# Antibody variants against a DUF1499 domain-containing protein

The target is a DUF1499 domain-containing protein from Gammaproteobacteria: MGILAGRRPKYLGARDGKLAPCSWKPNCVSSQSEGRHFIKPMQFNYEPSVAWAKLKAILGSMPGVNIVANDGFYLHAECSSSVLGFVDDLELLLIPEEKICHIRSAARLGLSDLGVNRKRANFIRQRFDQ

The starting Fv, numbered sequentially along each chain: VH: QVQLQQSGPRLVRPSQTLSLTCAISGDSVSGKEIAISWIRQSPSRGLEWLGRTLIGDGIANYYAVSVKSRITVNPDTSRNQFTLQLNSVTPEDTALYYCARTSLDFETDKYSFYWGQGTLVTVSS VL: QSALTQPASVSGSPGQSITISCTGTSSEVRKGNGVSWYQQHPDKAPKVLLYDDSKRPSGVSSRFSGSKSGNTASLTISGLQAEDQADYHCSSRLNPDLDVFGGGTKLTVL

Folding the sequences together gives this model.
Amino acid sequence: MGILAGRRPKYLGARDGKLAPCSWKPNCVSSQSEGRHFIKPMQFNYEPSVAWAKLKAILGSMPGVNIVANDGFYLHAECSSSVLGFVDDLELLLIPEEKICHIRSAARLGLSDLGVNRKRANFIRQRFDQ
Amino acid sequence: QVQLQQSGPRLVRPSQTLSLTCAISGDSVSGKEIAISWIRQSPSRGLEWLGRTLIGDGIANYYAVSVKSRITVNPDTSRNQFTLQLNSVTPEDTALYYCARTSLDFETDKYSFYWGQGTLVTVSS
Amino acid sequence: QSALTQPASVSGSPGQSITISCTGTSSEVRKGNGVSWYQQHPDKAPKVLLYDDSKRPSGVSSRFSGSKSGNTASLTISGLQAEDQADYHCSSRLNPDLDVFGGGTKLTVL
Repeated sequence: MGILAGRRPKYLGARDGKLAPCSWKPNCVSSQSEGRHFIKPMQFNYEPSVAWAKLKAILGSMPGVNIVANDGFYLHAECSSSVLGFVDDLELLLIPEEKICHIRSAARLGLSDLGVNRKRANFIRQRFDQ
Repeated sequence: QVQLQQSGPRLVRPSQTLSLTCAISGDSVSGKEIAISWIRQSPSRGLEWLGRTLIGDGIANYYAVSVKSRITVNPDTSRNQFTLQLNSVTPEDTALYYCARTSLDFETDKYSFYWGQGTLVTVSS
Repeated sequence: QSALTQPASVSGSPGQSITISCTGTSSEVRKGNGVSWYQQHPDKAPKVLLYDDSKRPSGVSSRFSGSKSGNTASLTISGLQAEDQADYHCSSRLNPDLDVFGGGTKLTVL
């Protein structure tokens, strides 16, 4: 495995209730960012464990999404494009006391993702709100 | 007009390293995201994906689990060449080897697909 | 390591329509990253007919169409022509480091 084999970025994960910030590149969306990178978090008014189970079920139904870490109310999934095989990293962080699940979706490579990460995050939220 | 020209030996001895080159001509990589794949084909196993090099604002390599311990792809983007090396070959590595390119053109939002002509490699004493 | 299952052969007469199936697991087909189809004439490299289940590259005839239902993807060739006689392969990507191919289907045009 070479250095350029698309290793998982070391900055992934949750720290003090926060996911990693987005870079300046138009290939990242986050519910904890502002401006062009911003996307709405998932909100709910019922048990956090029920919300979490629903989110995991949504991810399990999505083509090309593979959960690679799931610890408590944090999860990391790798998402592949269907044609080229670029990898995006999807992270969810549910904050039980706020009844919010934060989301970050970002490409590992490339300057622009052609809106793929925003589309993915919106799809998850729309399914969650149903 | 994008063309993929393959070169490399036709006969390799067991335990040696198979080395194949894919040279890409006829295109600017500007404004595109590119995947270069290596696929092999044998009568007994059909088509088998070996690895993929992704080119964007950086480079990433992915390798099939079945060959991961023996394979390296060496991208040389300045020369538009991609070299496959497969170490410690056995007769089971005898196959027709292809390189293939998939490109996304950001300006047209279209995908293009190109395959090399194939290189038949026999691994035999 | 897993293979997508295709019939070994199919046949049809000029003008007819035929369908080639490609069956796998839920992760390979239903939840996979999109099924691709390839046409391969003797002594030639494969040519992409369809990607992302049903999308055609420029230059591919609309006689080739694709669909997916459950864990089975299908390639349909309408208005069969003699030049359609070839091997047909399906493929899917499960993970960044795992692409799988079907065993291939030989189409004979009678």

All structures and effects of sequence changes here are predicted, not measured.

## Light-chain Asn95→Asp

Against the starting design, the Asn95→Asp variant is predicted to bind more weakly. In CDR-L3, the asparagine only grazes target Ser80, and the aspartate cannot be placed reliably. Negative charge may be unwelcome here, and Asn95 stays.

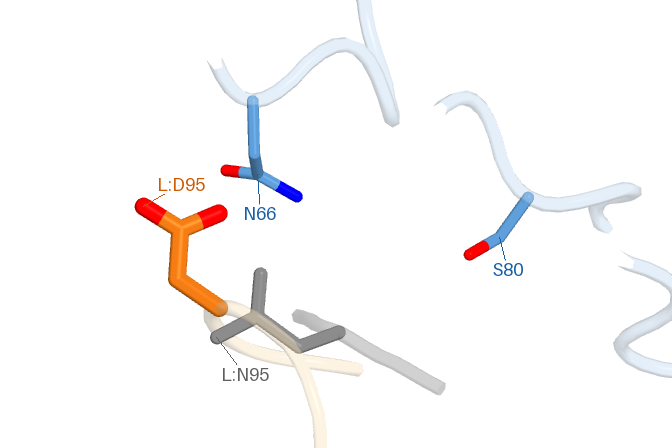
Light-chain Asn95→Asp, overlaid on the earlier pose, with the old side chain gray, the new orange, and target Asn66 and Ser80 blue. Only one of the repeated predictions is pictured each time, with dashes for its possible hydrogen bonds; the discussion ignores those that don't recur across predictions.

## Heavy-chain Glu33→Lys

Glu33→Lys improves predicted binding and is carried forward. Either side chain at this CDR-H1 position rests on target Phe86, so the gain may be electrostatic, with target Asp113 nearby. Elsewhere, the light chain gains packing on target Gly60 and Gly64, while heavy-chain Leu104 eases off target Leu114.

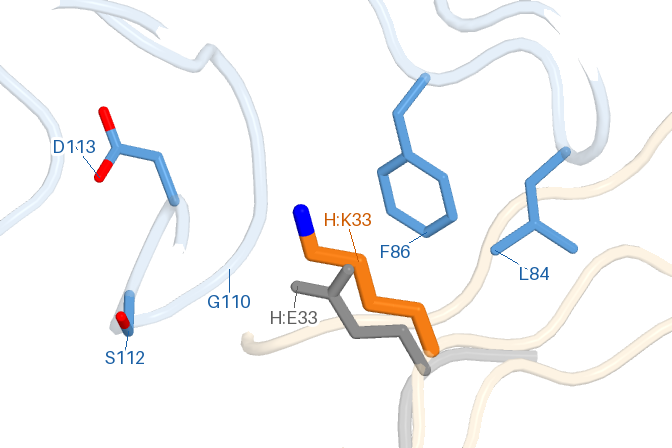
Heavy-chain Glu33→Lys with target Phe86, Ser112 and Asp113.

## Heavy-chain Leu54→Gly and Ala60→Phe, light-chain Asn95→Ser

With Leu54→Gly, Ala60→Phe and Asn95→Ser, the modelled antibody binds far less tightly, and the set is dropped. None of the new residues is placed with confidence. In CDR-H2, glycine removes the side chain covering target Phe86, and phenylalanine might crowd target Leu109, which alanine just brushes.

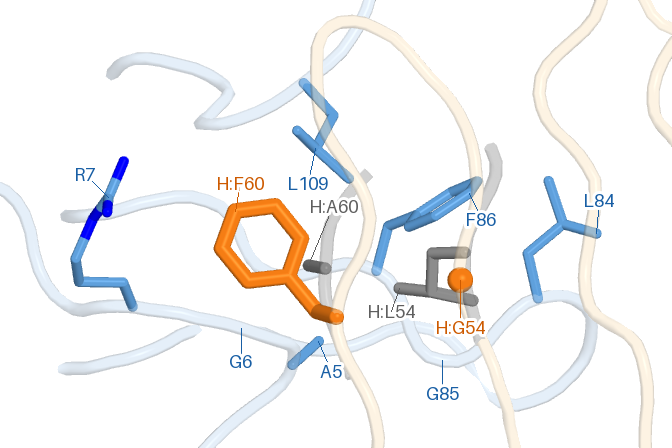
Heavy-chain Ala60→Phe and Leu54→Gly with target Ala5, Phe86 and Leu109.

## Light-chain Gly32→Leu

The Gly32→Leu variant outperforms the running best in predicted binding and replaces it. This CDR-L1 position only skims target Pro63 either way, suggesting an indirect effect. Heavy-chain Arg52 gains a hydrogen bond to the target Gly85 backbone and light-chain Lys31 settles against Pro63, although light-chain bonds to target Ser81 and Val83 disappear.

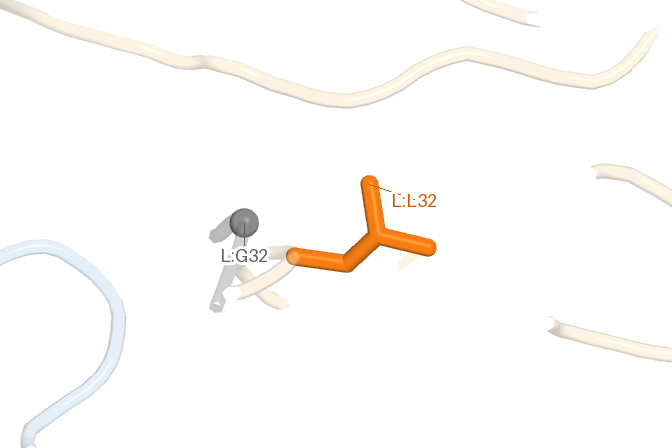
Light-chain Gly32→Leu, with no target residue close enough to draw.

## Heavy-chain Ser103→Ala

Built from the running best, the Ser103→Ala variant is computed to be neither stronger nor weaker. Both residues sit in CDR-H3 at the fringe of target Leu84, so the hydroxyl seems dispensable. Serine stays.

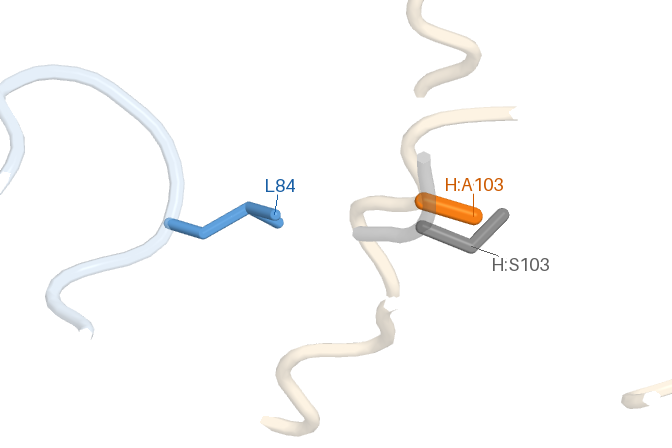
Heavy-chain Ser103→Ala with target Leu84.

## Heavy-chain Phe106→Leu and Asp109→Lys, light-chain Asn95→Arg

Compared with the running best, the variant with Phe106→Leu, Asp109→Lys and Asn95→Arg is predicted to bind tighter, and all three are kept. In CDR-H3, leucine preserves the packing on target Leu114, while position 109 makes no lasting contact either way. Arginine lies against target Asn66, which asparagine hardly reaches. That reach or the added positive charge may help, but this step cannot separate them.

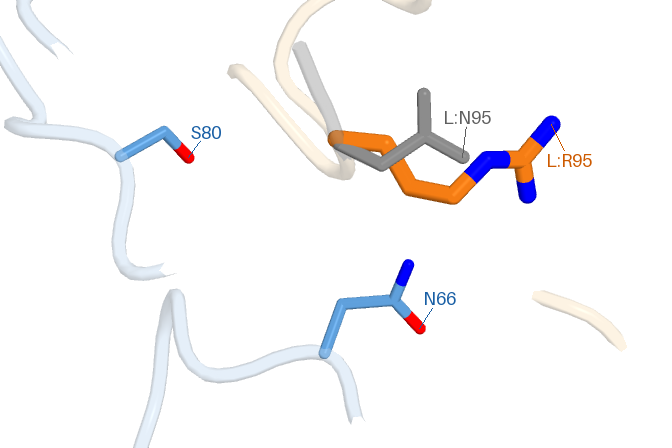
Light-chain Asn95→Arg with target Asn66 and Ser80.

## Heavy-chain Ile59→Leu

Ile59→Leu makes no clear difference to predicted binding and is not kept. A main-chain hydrogen bond from CDR-H2 to target Ile3 gives way to glancing contacts, apparently at little cost.

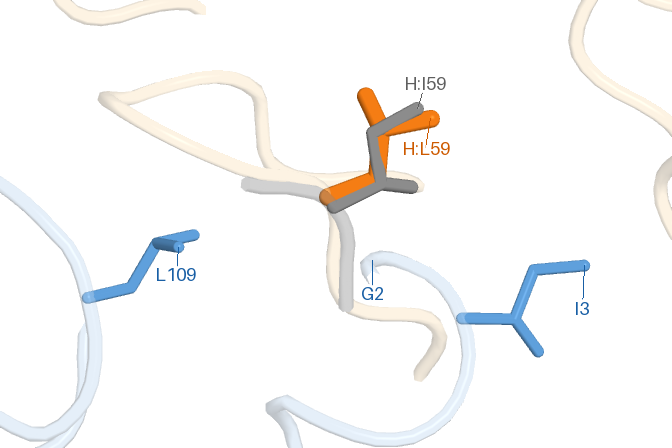
Heavy-chain Ile59→Leu with target Gly2, Ile3 and Leu109.

## Heavy-chain Leu54→Met, Gly56→Met and Ile59→Trp

With Leu54→Met, Gly56→Met and Ile59→Trp, the antibody is expected to bind less tightly, so the running best stands. The new side chains add packing on target Leu84, Phe86, Gly110 and Gly2. However, heavy-chain Asp57 loses its salt bridge to target Lys25 and shifts its hydrogen bond from target Gly110 to Leu111, while heavy-chain Lys33 releases target Ser112. The extra bulk may unseat CDR-H2.

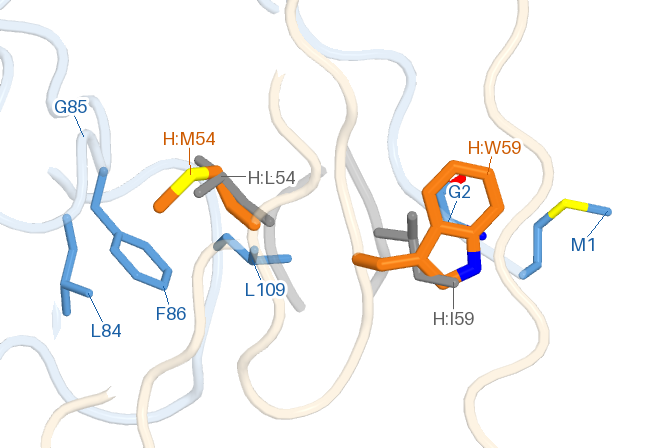
Heavy-chain Leu54→Met and Ile59→Trp with target Gly2, Leu84 and Phe86.

## Heavy-chain Asn61→Gln

The Asn61→Gln variant parallels the running best in modelled binding. Where asparagine grazes target Gly6, glutamine forms a main-chain hydrogen bond with it and leans on target Ile3. These extra CDR-H2 contacts bring no evident benefit, and Asn61 stays.

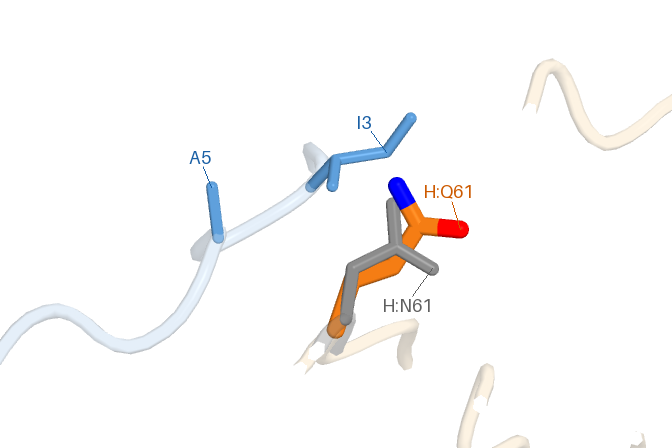
Heavy-chain Asn61→Gln with target Ile3 and Ala5.

## Light-chain Pro96→Gln

The Pro96→Gln variant is predicted to be neither stronger nor weaker, so proline remains. In CDR-L3, glutamine keeps the contact with target Val87 and trades packing on target Glu78 for a hydrogen bond to Ser80. Light-chain Tyr51 also slips off target Val83, so gains and losses may cancel.

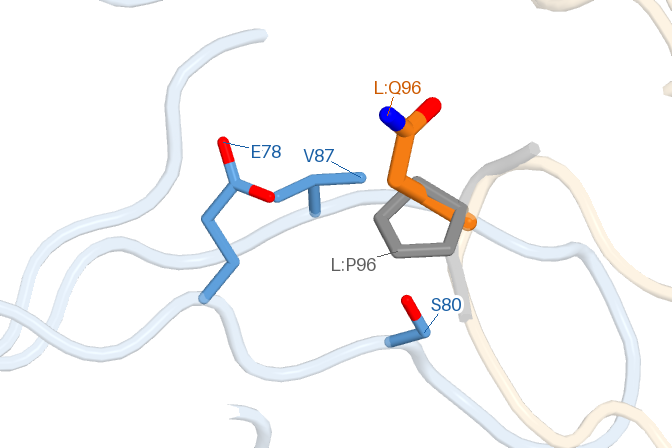
Light-chain Pro96→Gln with target Glu78, Ser80 and Val87.

## Heavy-chain Ala60→Asn, light-chain Asn33→Ile and Arg93→Ala

Against the running best, the variant with Ala60→Asn, Asn33→Ile and Arg93→Ala is computed to bind more weakly and is dropped. Position 60 moves its packing from target Ala5 to Leu109. In the light chain, isoleucine turns to target Pro63 and alanine scarcely reaches target Ser82. Their predecessors' hydrogen bonds to the target Ser80–Ser82 backbone are gone, a plausible cause, though not an isolated one.

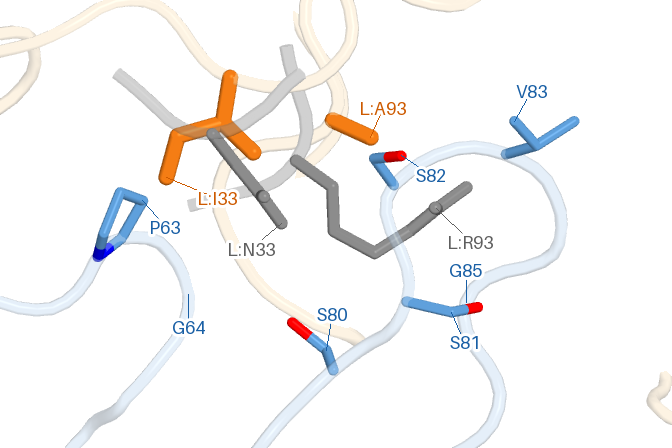
Light-chain Asn33→Ile and Arg93→Ala with target Pro63 and Ser80–Ser82.

## Light-chain Lys31→Arg, Asn33→Tyr and Arg95→Ser

Lys31→Arg, Asn33→Tyr and Arg95→Ser together leave predicted binding about the same and are not kept. Arg31 gives up lysine's hydrogen bonds to the target Met62 and Val65 backbone, and Ser95 loosens the contact with target Asn66. Tyrosine may compensate by spreading over target Pro63, Gly64 and Ser80–Ser82 while bonding to the backbone of that serine run.

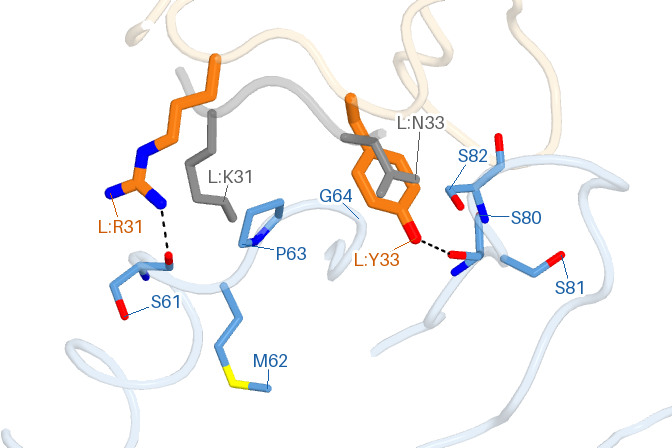
Light-chain Asn33→Tyr and Lys31→Arg with target Ser61–Gly64 and Ser80–Ser82.

## Heavy-chain Asp57→Tyr and Leu104→Phe, light-chain Gly34→Gln

With Asp57→Tyr, Leu104→Phe and Gly34→Gln, the modelled antibody binds about as tightly, and the running best stands. Tyrosine lies against target Lys25 and Gly110 without aspartate's salt bridge or hydrogen bond. Phenylalanine adds packing on target Leu84 and Leu114. Glutamine bonds to the target Ser81 backbone and covers Ser82 and Val83, where other antibody contacts are lost. These exchanges may balance.

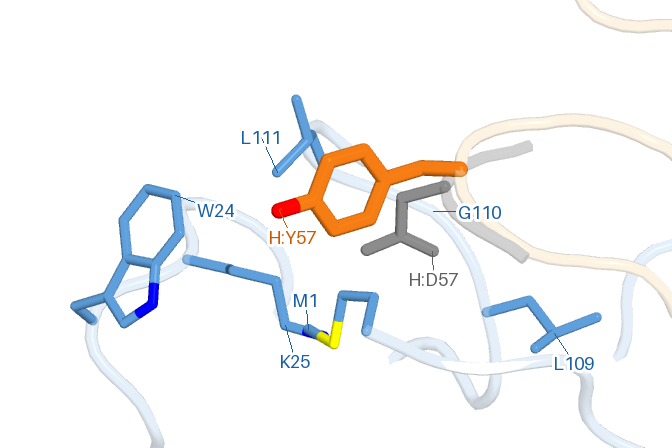
Heavy-chain Asp57→Tyr with target Lys25, Gly110 and Leu111.

## Heavy-chain Leu54→Trp and Asp57→Pro, light-chain Arg93→Leu

The variant with Leu54→Trp, Asp57→Pro and Arg93→Leu falls far below the running best in predicted binding and is dropped. Tryptophan keeps target Phe86 but exchanges Gly85 for Leu109. Proline forfeits the polar links to target Lys25 and Gly110, and leucine those to target Ser81 and Ser82. Heavy-chain Ala35 also leaves target Leu84. Disturbing CDR-H2 and CDR-L3 together may explain so large a loss.

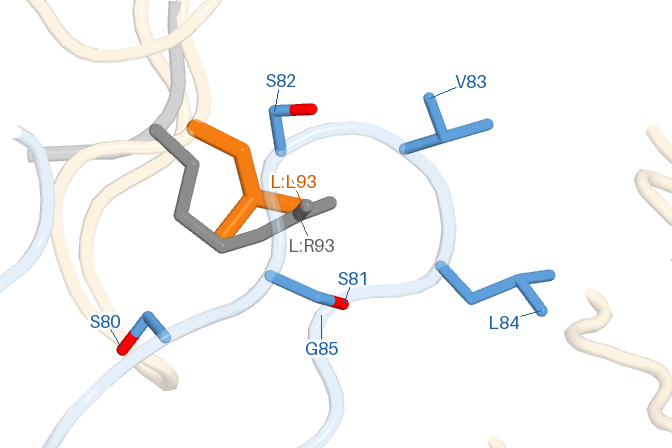
Light-chain Arg93→Leu with target Ser80–Gly85.

## Heavy-chain Tyr111→Ile

The Tyr111→Ile variant is expected to be neither stronger nor weaker, so tyrosine stays. In CDR-H3, isoleucine holds target Val83 but loses Leu84, which other heavy-chain residues probably cover well enough.

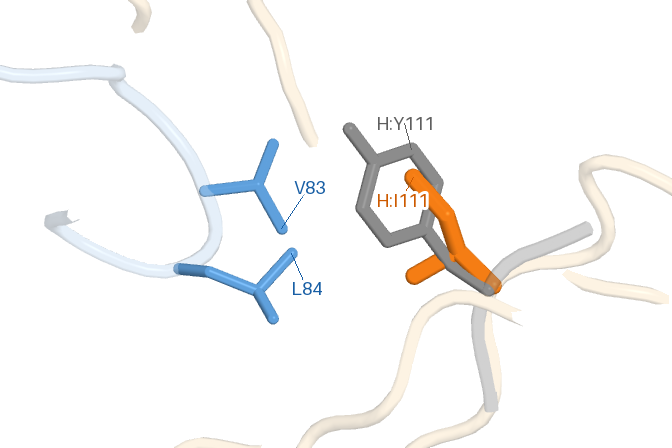
Heavy-chain Tyr111→Ile with target Val83 and Leu84.

## Heavy-chain Asn61→Leu

The Asn61→Leu variant and the running best are predicted to bind alike, and Asn61 again stays. Like glutamine, leucine makes a main-chain hydrogen bond with target Gly6, and the side chain seems to matter little.

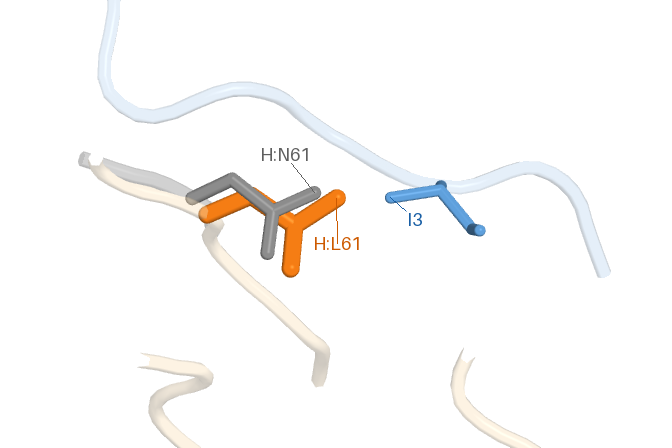
Heavy-chain Asn61→Leu with target Ile3.

## Heavy-chain Lys109→Val

Lys109→Val leaves computed binding essentially unchanged and is not kept. Lysine has no stable target contact, whereas valine brushes target Leu114, against which heavy-chain Leu104 now settles. A positive charge at position 109 therefore seems unnecessary.

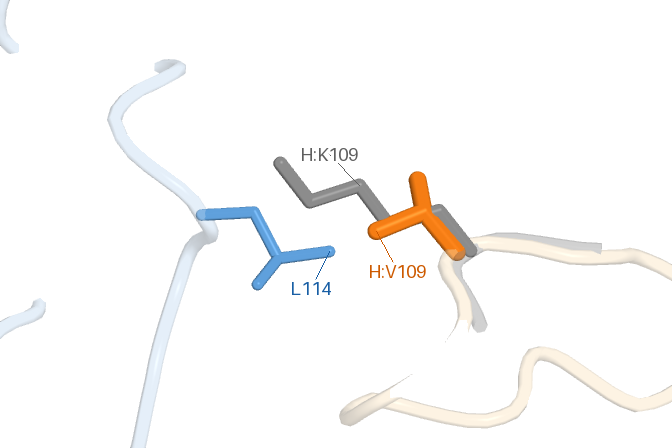
Heavy-chain Lys109→Val with target Leu114.

## The overall best and what the target wants

The overall best carries heavy-chain Glu33→Lys, Phe106→Leu and Asp109→Lys with light-chain Gly32→Leu and Asn95→Arg. It is predicted to bind far better than the start, through a confidently modelled interface.

Its sequence: VH: QVQLQQSGPRLVRPSQTLSLTCAISGDSVSGKKIAISWIRQSPSRGLEWLGRTLIGDGIANYYAVSVKSRITVNPDTSRNQFTLQLNSVTPEDTALYYCARTSLDLETKKYSFYWGQGTLVTVSS VL: QSALTQPASVSGSPGQSITISCTGTSSEVRKLNGVSWYQQHPDKAPKVLLYDDSKRPSGVSSRFSGSKSGNTASLTISGLQAEDQADYHCSSRLRPDLDVFGGGTKLTVL

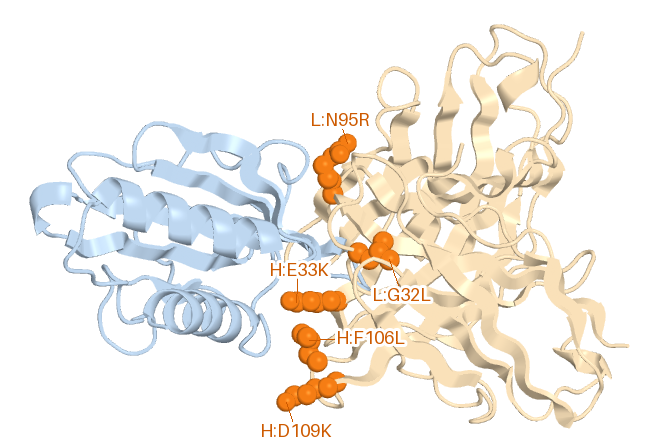
The final complex, with the target pale blue, the antibody pale orange and side chains that differ from the start as orange spheres.

The predictions favor hydrophobic cover for target Val83, Leu84 and Phe86, supplied by heavy-chain Ala35, Leu54, Thr102, Tyr111 and Phe113, with heavy-chain Leu106 on target Leu114. Exposed target backbone appears to want hydrogen-bond partners: light-chain Asn33 and Arg93 at Ser80–Ser82, and light-chain Lys31 at Met62 and Val65. Heavy-chain Asp57 pairs with target Lys25, although tyrosine is tolerated there alongside other changes.

Lysine at heavy-chain 33 and leucine at light-chain 32 are the individually supported gains, while arginine at light-chain 95 is favored only as part of a set. The predictions disfavor aspartate at light-chain 95 and, on the evidence of combined changes, hollowing out or overfilling CDR-H2 and making light-chain 93 nonpolar. Extra contacts with the target's N-terminal loop bring little predicted benefit.